# Fitting a helical minibinder to glycine- and valine-rich loops

How does a protein grip a surface with so few large side chains? The site here consisted largely of loops rich in glycine and valine, offering small nonpolar patches, exposed backbone and an aspartate. It belonged to the sigma 54 modulation protein / S30EA ribosomal protein from Tautonia. Binding was never measured, and every structure and outcome here was computed.

The target sequence: MRVVVRGVGVVVDRAIREHAGRRVGSALGRFGPRLGRVTLRLSIDGGSAVPGVRCGVTLGMPDGSVGVEDSGDEAFEAISRAVDRAGRALGREVDRRRAAI

The starting 83-residue minibinder: MDEEFQRDYEKAADKLGPDEAREFMNLFIFFLYAYRKKKAGDKKYKESAKYFKKKLKKMIKSSPNGKKIEKFYKRLTKKYLGQ

Here is the predicted structure of the unmutated complex.
């Protein structure tokens, strides 16, 4: 499992990358054998008059990908929310596949 | 532009340390975003531009590095806004 963090109009530094790695490990580590690349994209969330940070998460797998997004007042919160959402989305997908047998 | 913001962050981090530089740069980027939206005619961003400018000025006033932060603020407003 490889974690990549990219930013558009948002500063990405060592602290942000370390936070992303910890959150991905915590939320997605149990799916590690299934995951190749986990890509986080940070951008300005201009959906309201008070901008925040948007985090898009793409979970790369051999048989496709899962994408989610979430937002926060700043990058650390946006990452935490989006990665937690990604873990829940992938958990539901794994459960769905098991139920279809 | 992303490379420019990262380079400006690195310059600020050399003087302020990484945590304070990140806080400053992200507030400035939010200010820049809101200011440009307002200037382009989206007047709902007028209040958020004021809000982020106020937060930047508060940071300058309260930080032990306030003089350095103010210097970066003036440099970046000139660079990105021509002010």

In the starting model, binder helix 1 lay along the target stretch from Val8 to Asp13, helix 3 met the target loop from Gly46 to Pro51, and helix 2 reached both. A script chose swaps in the binder and applied them to the best design so far, the incumbent.

## 1. Positions 29 and 33

The pair p.Ile29Ala and p.Tyr33Ile was predicted to weaken binding greatly, so the starting design stayed. Binder Ile29 had rested against target Gly9 and Ile44, and binder Tyr33 against target Ile44, Gly46 and Pro51. With both shortened, the binder could not be placed reliably, perhaps because too much nonpolar surface was gone.

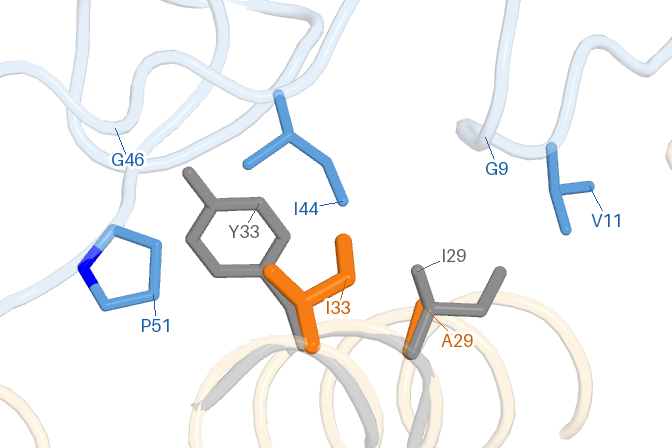
The swaps p.Ile29Ala and p.Tyr33Ile are laid onto the earlier pose, with old side chains gray, new ones orange, and target residues including Gly9, Ile44 and Pro51 blue. Throughout, dashed lines are the polar contacts of just the one model drawn; a bond that most other predictions lack is treated as absent in the text.

## 2. Positions 44 and 45

With p.Lys44Arg and p.Tyr45Phe, the design ranked higher and became the incumbent. Binder Arg44 only grazed target Ala49, where the lysine had rested. Without its hydroxyl, binder residue 45 gave up hydrogen bonds to the backbone of target Gly46 and Ser48, but kept target Ala49 and reached Pro51. Nonpolar contact may have outweighed those bonds, as well as one lost between binder Asn26 and target Val11, though neither swap was tested alone.

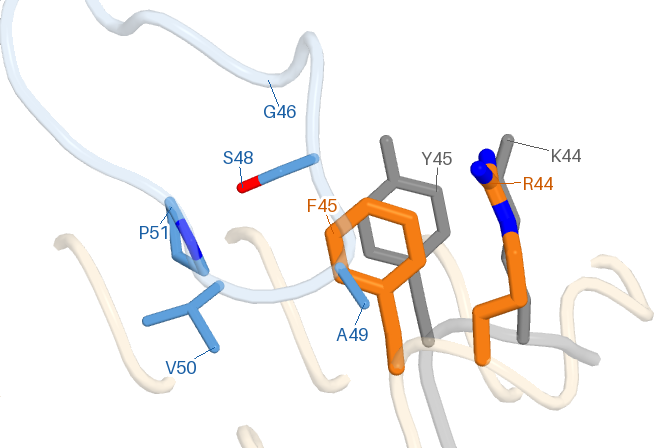
Here p.Lys44Arg and p.Tyr45Phe appear beside target Gly46, Ser48, Ala49 and Pro51.

## 3. Positions 9 and 44

Combining p.Tyr9Gln and p.Arg44Ser was computed to be very unfavorable, and both were dropped. Binder Tyr9 had lain against target Val11 and Asp13, hydrogen bonding to the latter. The binder now sat differently, with its Gln9 bonded to the backbone of target Ala49 and its Ser44 lacking even the arginine's light contact. Losing the tyrosine may have released an anchor.

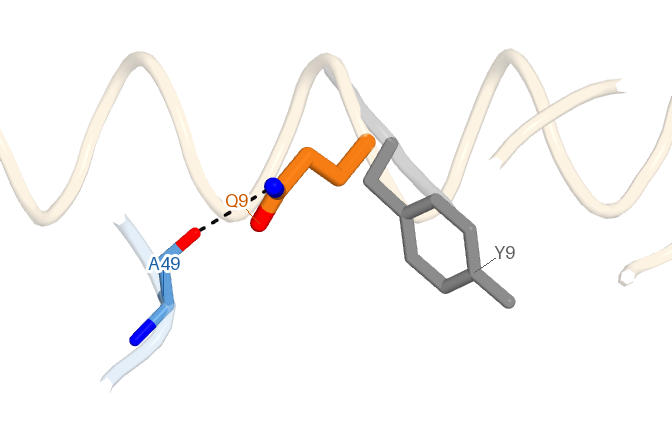
The swap p.Tyr9Gln is shown near target Ala49, with the old binder laid onto the new pose.

## 4. Position 33

On its own, p.Tyr33Val was predicted to impair binding severely and was discarded. Valine still met target Ile44 and Pro51 but missed Gly46, and binder Arg22 lost touch with target Ile16. A short, branched side chain apparently could not replace the ring's reach.

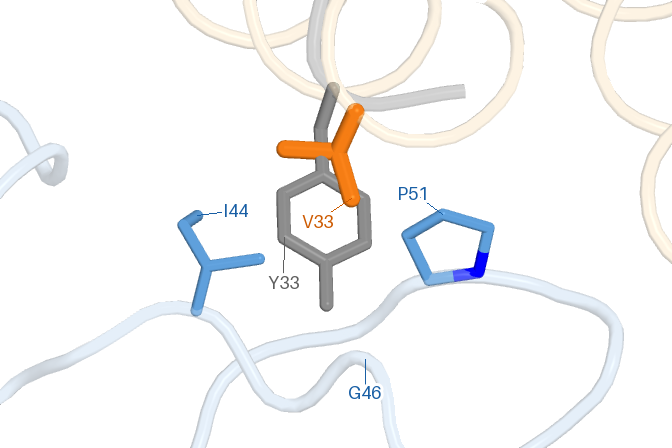
Target Ile44, Gly46 and Pro51 are drawn around p.Tyr33Val.

## 5. Position 48

The predicted effect of p.Ser48Met was strongly negative, so the incumbent stood. Binder Ser48 had hydrogen bonded to the backbone of target Ala49 and touched Val50. Methionine yielded no dependable placement, possibly because a long side chain could not fit so near the loop.

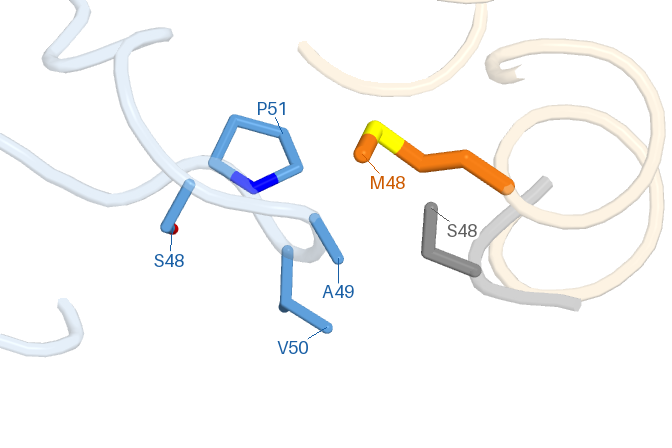
This view shows p.Ser48Met with target Ala49, Val50 and Pro51.

## 6. Positions 2 and 52

Together, p.Asp2Ser and p.Phe52Ile left the ranking about level and were not kept. Binder Ser2 preserved the hydrogen bond to the backbone of target Gly9 but lost Val8, while binder Ile52 retained target Pro51 but lost Val50. Elsewhere, binder Asn26 regained target Val11, and binder Asp19 approached the like-charged target Asp13. Gains and losses may have cancelled.

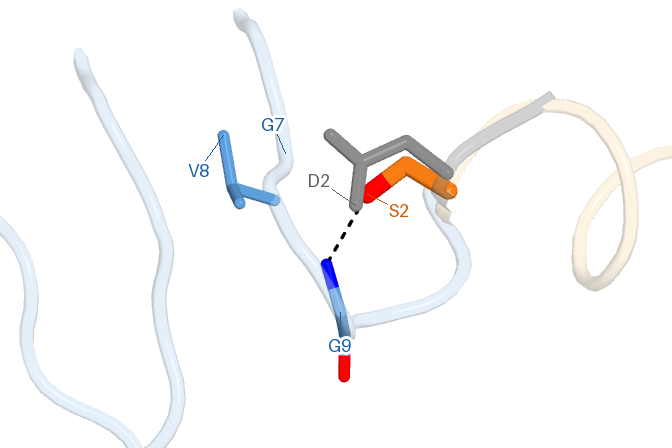
The swap p.Asp2Ser appears beside target Gly7, Val8 and Gly9.

## 7. Positions 15 and 45

The design carrying p.Lys15Glu and p.Phe45Tyr ranked lower and was set aside. Binder residue 15 had no lasting target contact in either form. The restored tyrosine bonded to the backbone of target Gly46 but lacked phenylalanine's contacts with Ala49 and Pro51. This again suggested a preference for the plain ring, although the charge reversal could have contributed.

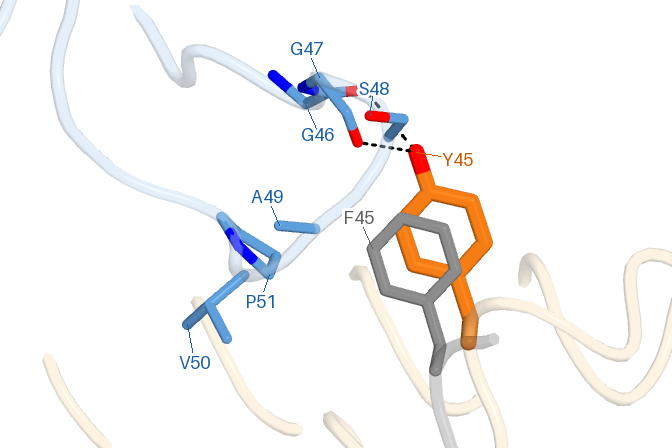
Here p.Phe45Tyr is shown with the target loop from Gly46 to Pro51.

## 8. Positions 9 and 29

Next came p.Tyr9Lys and p.Ile29Tyr, which were predicted to weaken binding sharply and were abandoned. The original residues had covered target Val11, Asp13 and Ile44, whereas the variant's position was uncertain. Lysine might have paired with the target aspartate, but losing one ring or crowding in another probably cost more.

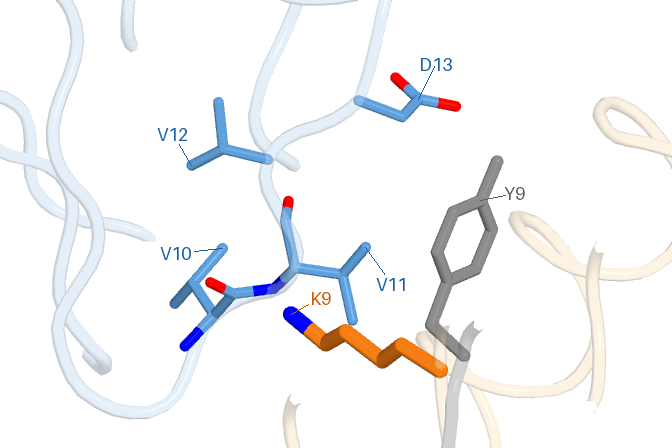
The swap p.Tyr9Lys is laid onto the earlier pose beside target Val10 through Asp13.

## 9. Position 30

The single swap p.Phe30Leu was predicted to strengthen binding and was carried forward. Leucine kept target Pro51 and Gly52 while releasing Ile44 and Val53. Binder Asn26 recovered its contact and hydrogen bond with target Val11, so the smaller residue may have let helix 2 settle differently. There were apparent costs too: binder Tyr9 lost its bond to target Asp13, binder Asp19 neared that same aspartate, and binder Phe52 left target Val50.

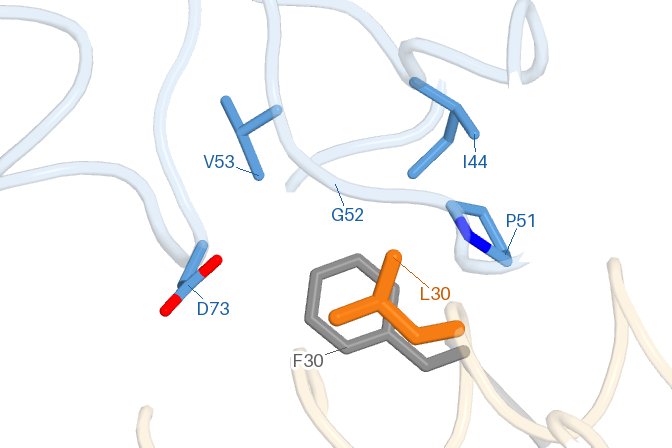
Target Ile44, Pro51, Gly52 and Val53 are drawn with p.Phe30Leu.

## 10. Positions 5 and 48

With p.Phe5Asn and p.Ser48Thr, the design ranked far lower, and the incumbent remained. Binder Phe5 had covered target Gly9, and binder Ser48 had engaged target Ala49 and Val50. No trustworthy arrangement emerged, and either the missing ring or threonine's extra methyl could have been responsible.

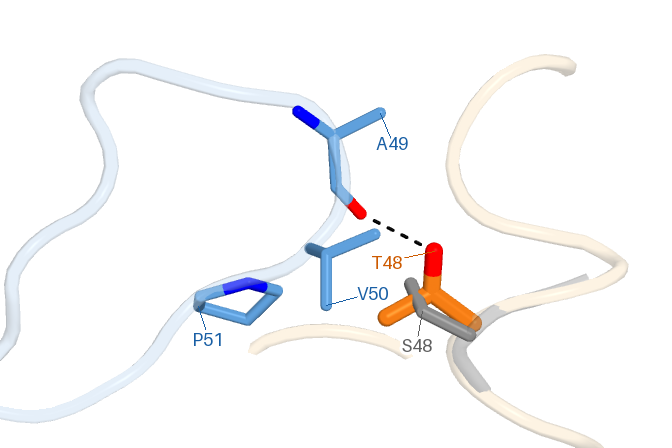
The swap p.Ser48Thr appears with target Ala49, Val50 and Pro51.

## 11. Positions 26 and 30

The swaps p.Asn26Tyr and p.Leu30Asn were computed to be highly unfavorable and went no further. Binder Asn26 had bonded to the backbone of target Val11, while binder Leu30 had met target Pro51 and Gly52. The variant's contacts could not be trusted, but a bulky ring replacing an amide, or an amide replacing a hydrocarbon, could each have disrupted the fit.

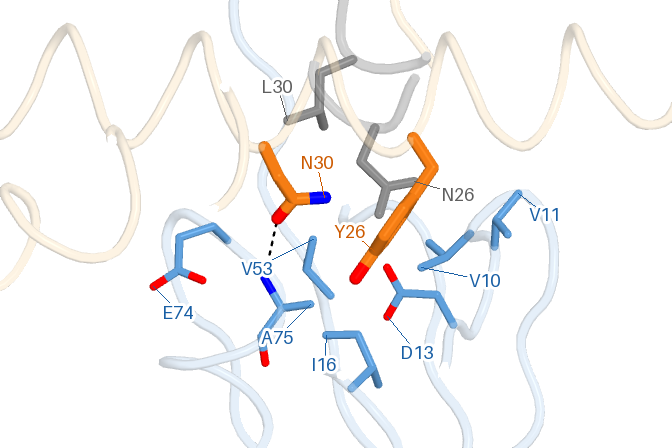
Here p.Asn26Tyr and p.Leu30Asn are shown among target residues including Val10, Val11 and Val53.

## 12. Positions 2 and 30

For p.Asp2Pro with p.Leu30Glu, the predicted effect was strongly negative, and neither was retained. Binder residue 2 lost its hold on target Val8 and Gly9. The binder adopted another pose, in which its Glu30 formed a salt bridge with target Arg34. The charge may have been poorly tolerated in leucine's nonpolar setting, though proline could also have mattered.

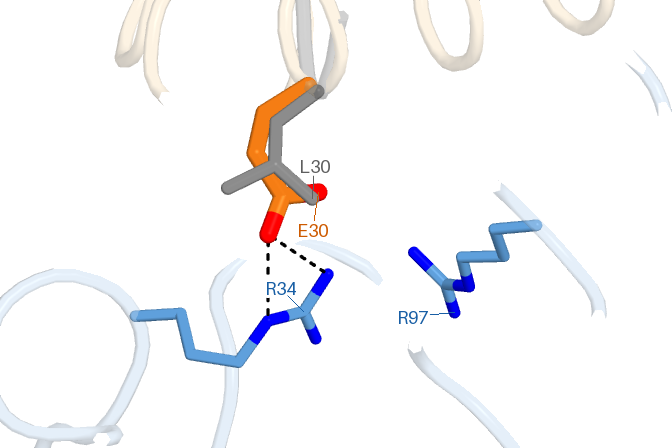
The swap p.Leu30Glu appears near target Arg34 and Arg97, with the old binder laid onto the new pose.

## 13. Position 49

Predicted binding hardly changed with p.Ala49Val, which was not adopted. Neither side chain at this binder position engaged the target consistently. Binder Tyr51 gained contact with target Val50, to no evident benefit.

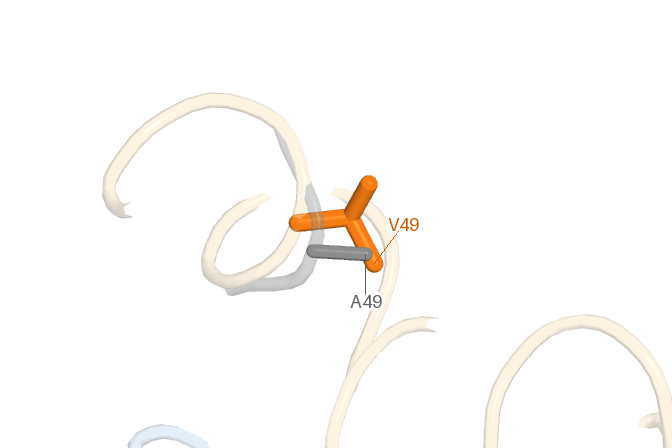
The binder swap p.Ala49Val is shown with no target residue near enough to draw.

## 14. Positions 26 and 48

The pair p.Asn26Gln and p.Ser48Gly was predicted to improve binding, giving a new incumbent. Longer by a methylene, binder Gln26 kept the bond to target Val11, added one to the backbone of Gly9, and lay against Val10. Binder Gly48 lost serine's contact with target Val50 but bonded backbone to backbone with Ala49. Glutamine's reach, glycine's compactness or both may have helped.

Other contacts shifted as well. Binder Tyr9 again bonded to target Asp13, binder Arg22 reached target Val11, and binder Ile29 moved from target Ile44 to Gly9. Binder Phe5 and Leu30 left target Gly9 and Pro51, respectively.

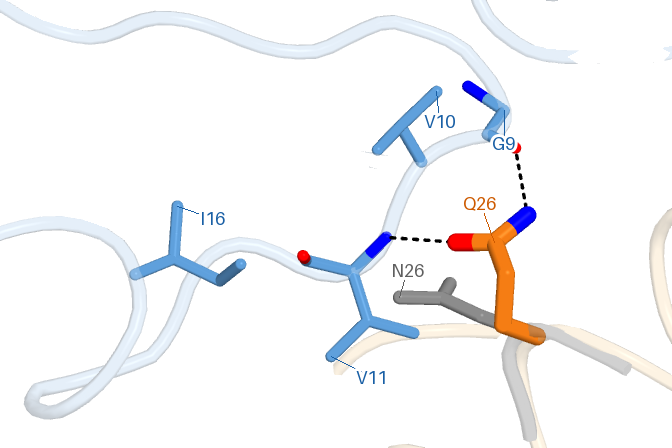
Target Gly9, Val10, Val11 and Ile16 are drawn around p.Asn26Gln.

## 15. Positions 51 and 52

Introducing p.Tyr51Glu and p.Phe52Leu was computed to be roughly neutral, leaving the incumbent in place. Leucine preserved contact with target Val50 and Pro51, whereas glutamate only brushed the target Val50 that tyrosine had covered. Binder Glu47 and Gly48 lost their hold on that loop, perhaps offset by binder Leu30 regaining target Pro51 and Gly52.

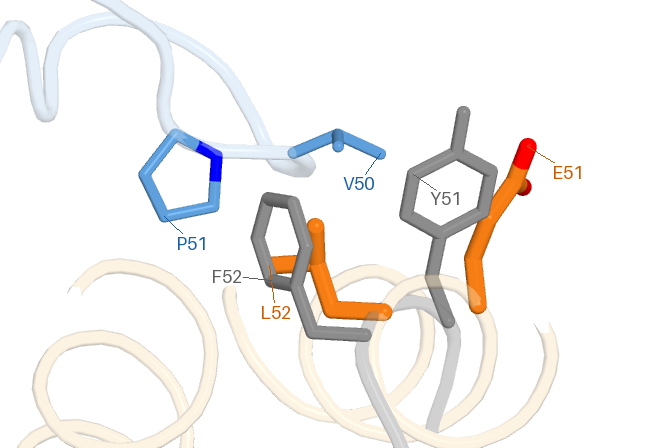
The swaps p.Tyr51Glu and p.Phe52Leu appear beside target Val50 and Pro51.

## 16. Positions 34 and 68

A design with p.Ala34Ser and p.Lys68Ile ranked about level and was passed over. Serine made lighter contact with target Pro51 than alanine had, and binder residue 68, in helix 4, had no regular target partner before or after. Both positions seemed peripheral.

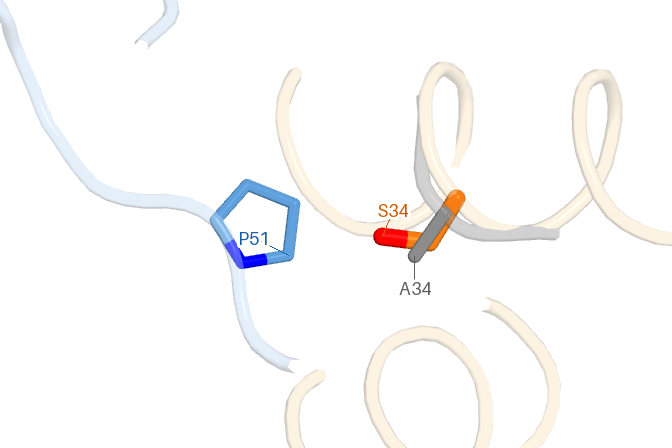
Here p.Ala34Ser is shown next to target Pro51.

## 17. Position 6

The predicted effect of p.Gln6Met was negligible, so glutamine stayed. Glutamine had skimmed target Val12, whereas methionine rested against target Val11. The contacts did not explain why this added nonpolar packing brought no gain.

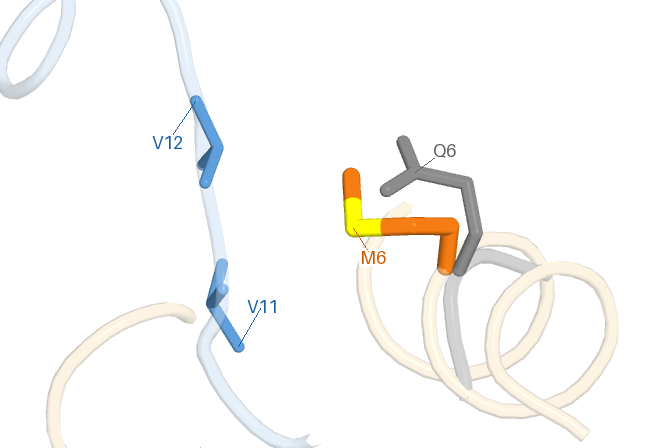
Target Val11 and Val12 are drawn with p.Gln6Met.

## 18. Positions 16 and 51

The swaps p.Leu16Ile and p.Tyr51His left predicted binding essentially unchanged and were not taken up. Binder residue 16 remained without a consistent target contact. Histidine met target Val50 as tyrosine had, suggesting that either ring could serve.

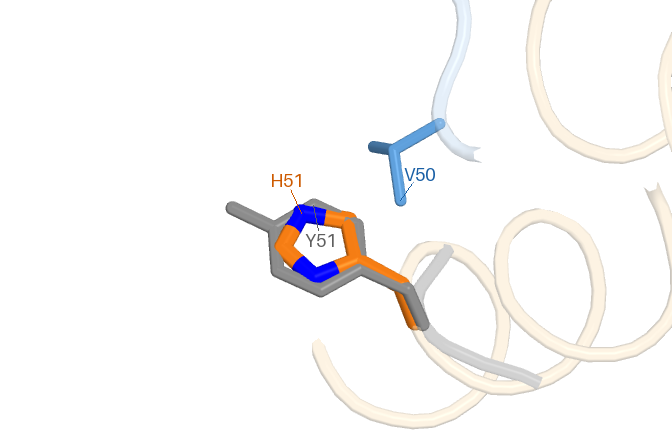
The swap p.Tyr51His appears beside target Val50.

## What this target wants from a binder

The best overall was design 14, which ranked far higher than the start and carried p.Asn26Gln, p.Phe30Leu, p.Lys44Arg, p.Tyr45Phe and p.Ser48Gly. Its interface was predicted with confidence.

Its sequence: MDEEFQRDYEKAADKLGPDEAREFMQLFILFLYAYRKKKAGDKRFKEGAKYFKKKLKKMIKSSPNGKKIEKFYKRLTKKYLGQ

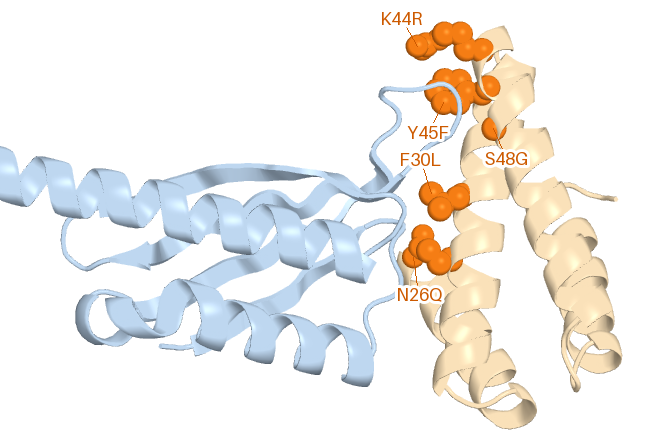
The whole final complex is shown with the target pale blue, the binder pale orange, and side chains that differ from the start as orange spheres.

The predictions favored a binder that engaged both target loops. Along the first, binder Asp2 and Gln26 hydrogen bonded to exposed backbone, while binder Tyr9 and Arg22 combined packing with a hydrogen bond and a salt bridge, respectively, to target Asp13. In the middle, the preferred binder residues were medium-sized hydrocarbons, Ile29 and Leu30, beside the long ring of Tyr33. Against the second loop, the models favored phenylalanine at binder position 45 and a very small residue at 48, while positions 51 and 52 were more forgiving. Of the retained swaps, only p.Phe30Leu was tested alone.

The clearest things to avoid were shortening binder Tyr33 and putting a long side chain at binder position 48. Paired swaps also argued, less directly, against replacing binder Tyr9 or Ile29, or making binder position 30 polar or charged. Overall, the predictions favored nonpolar side chains sized to fit, with polar groups placed where they could reach the target's backbone or its aspartate.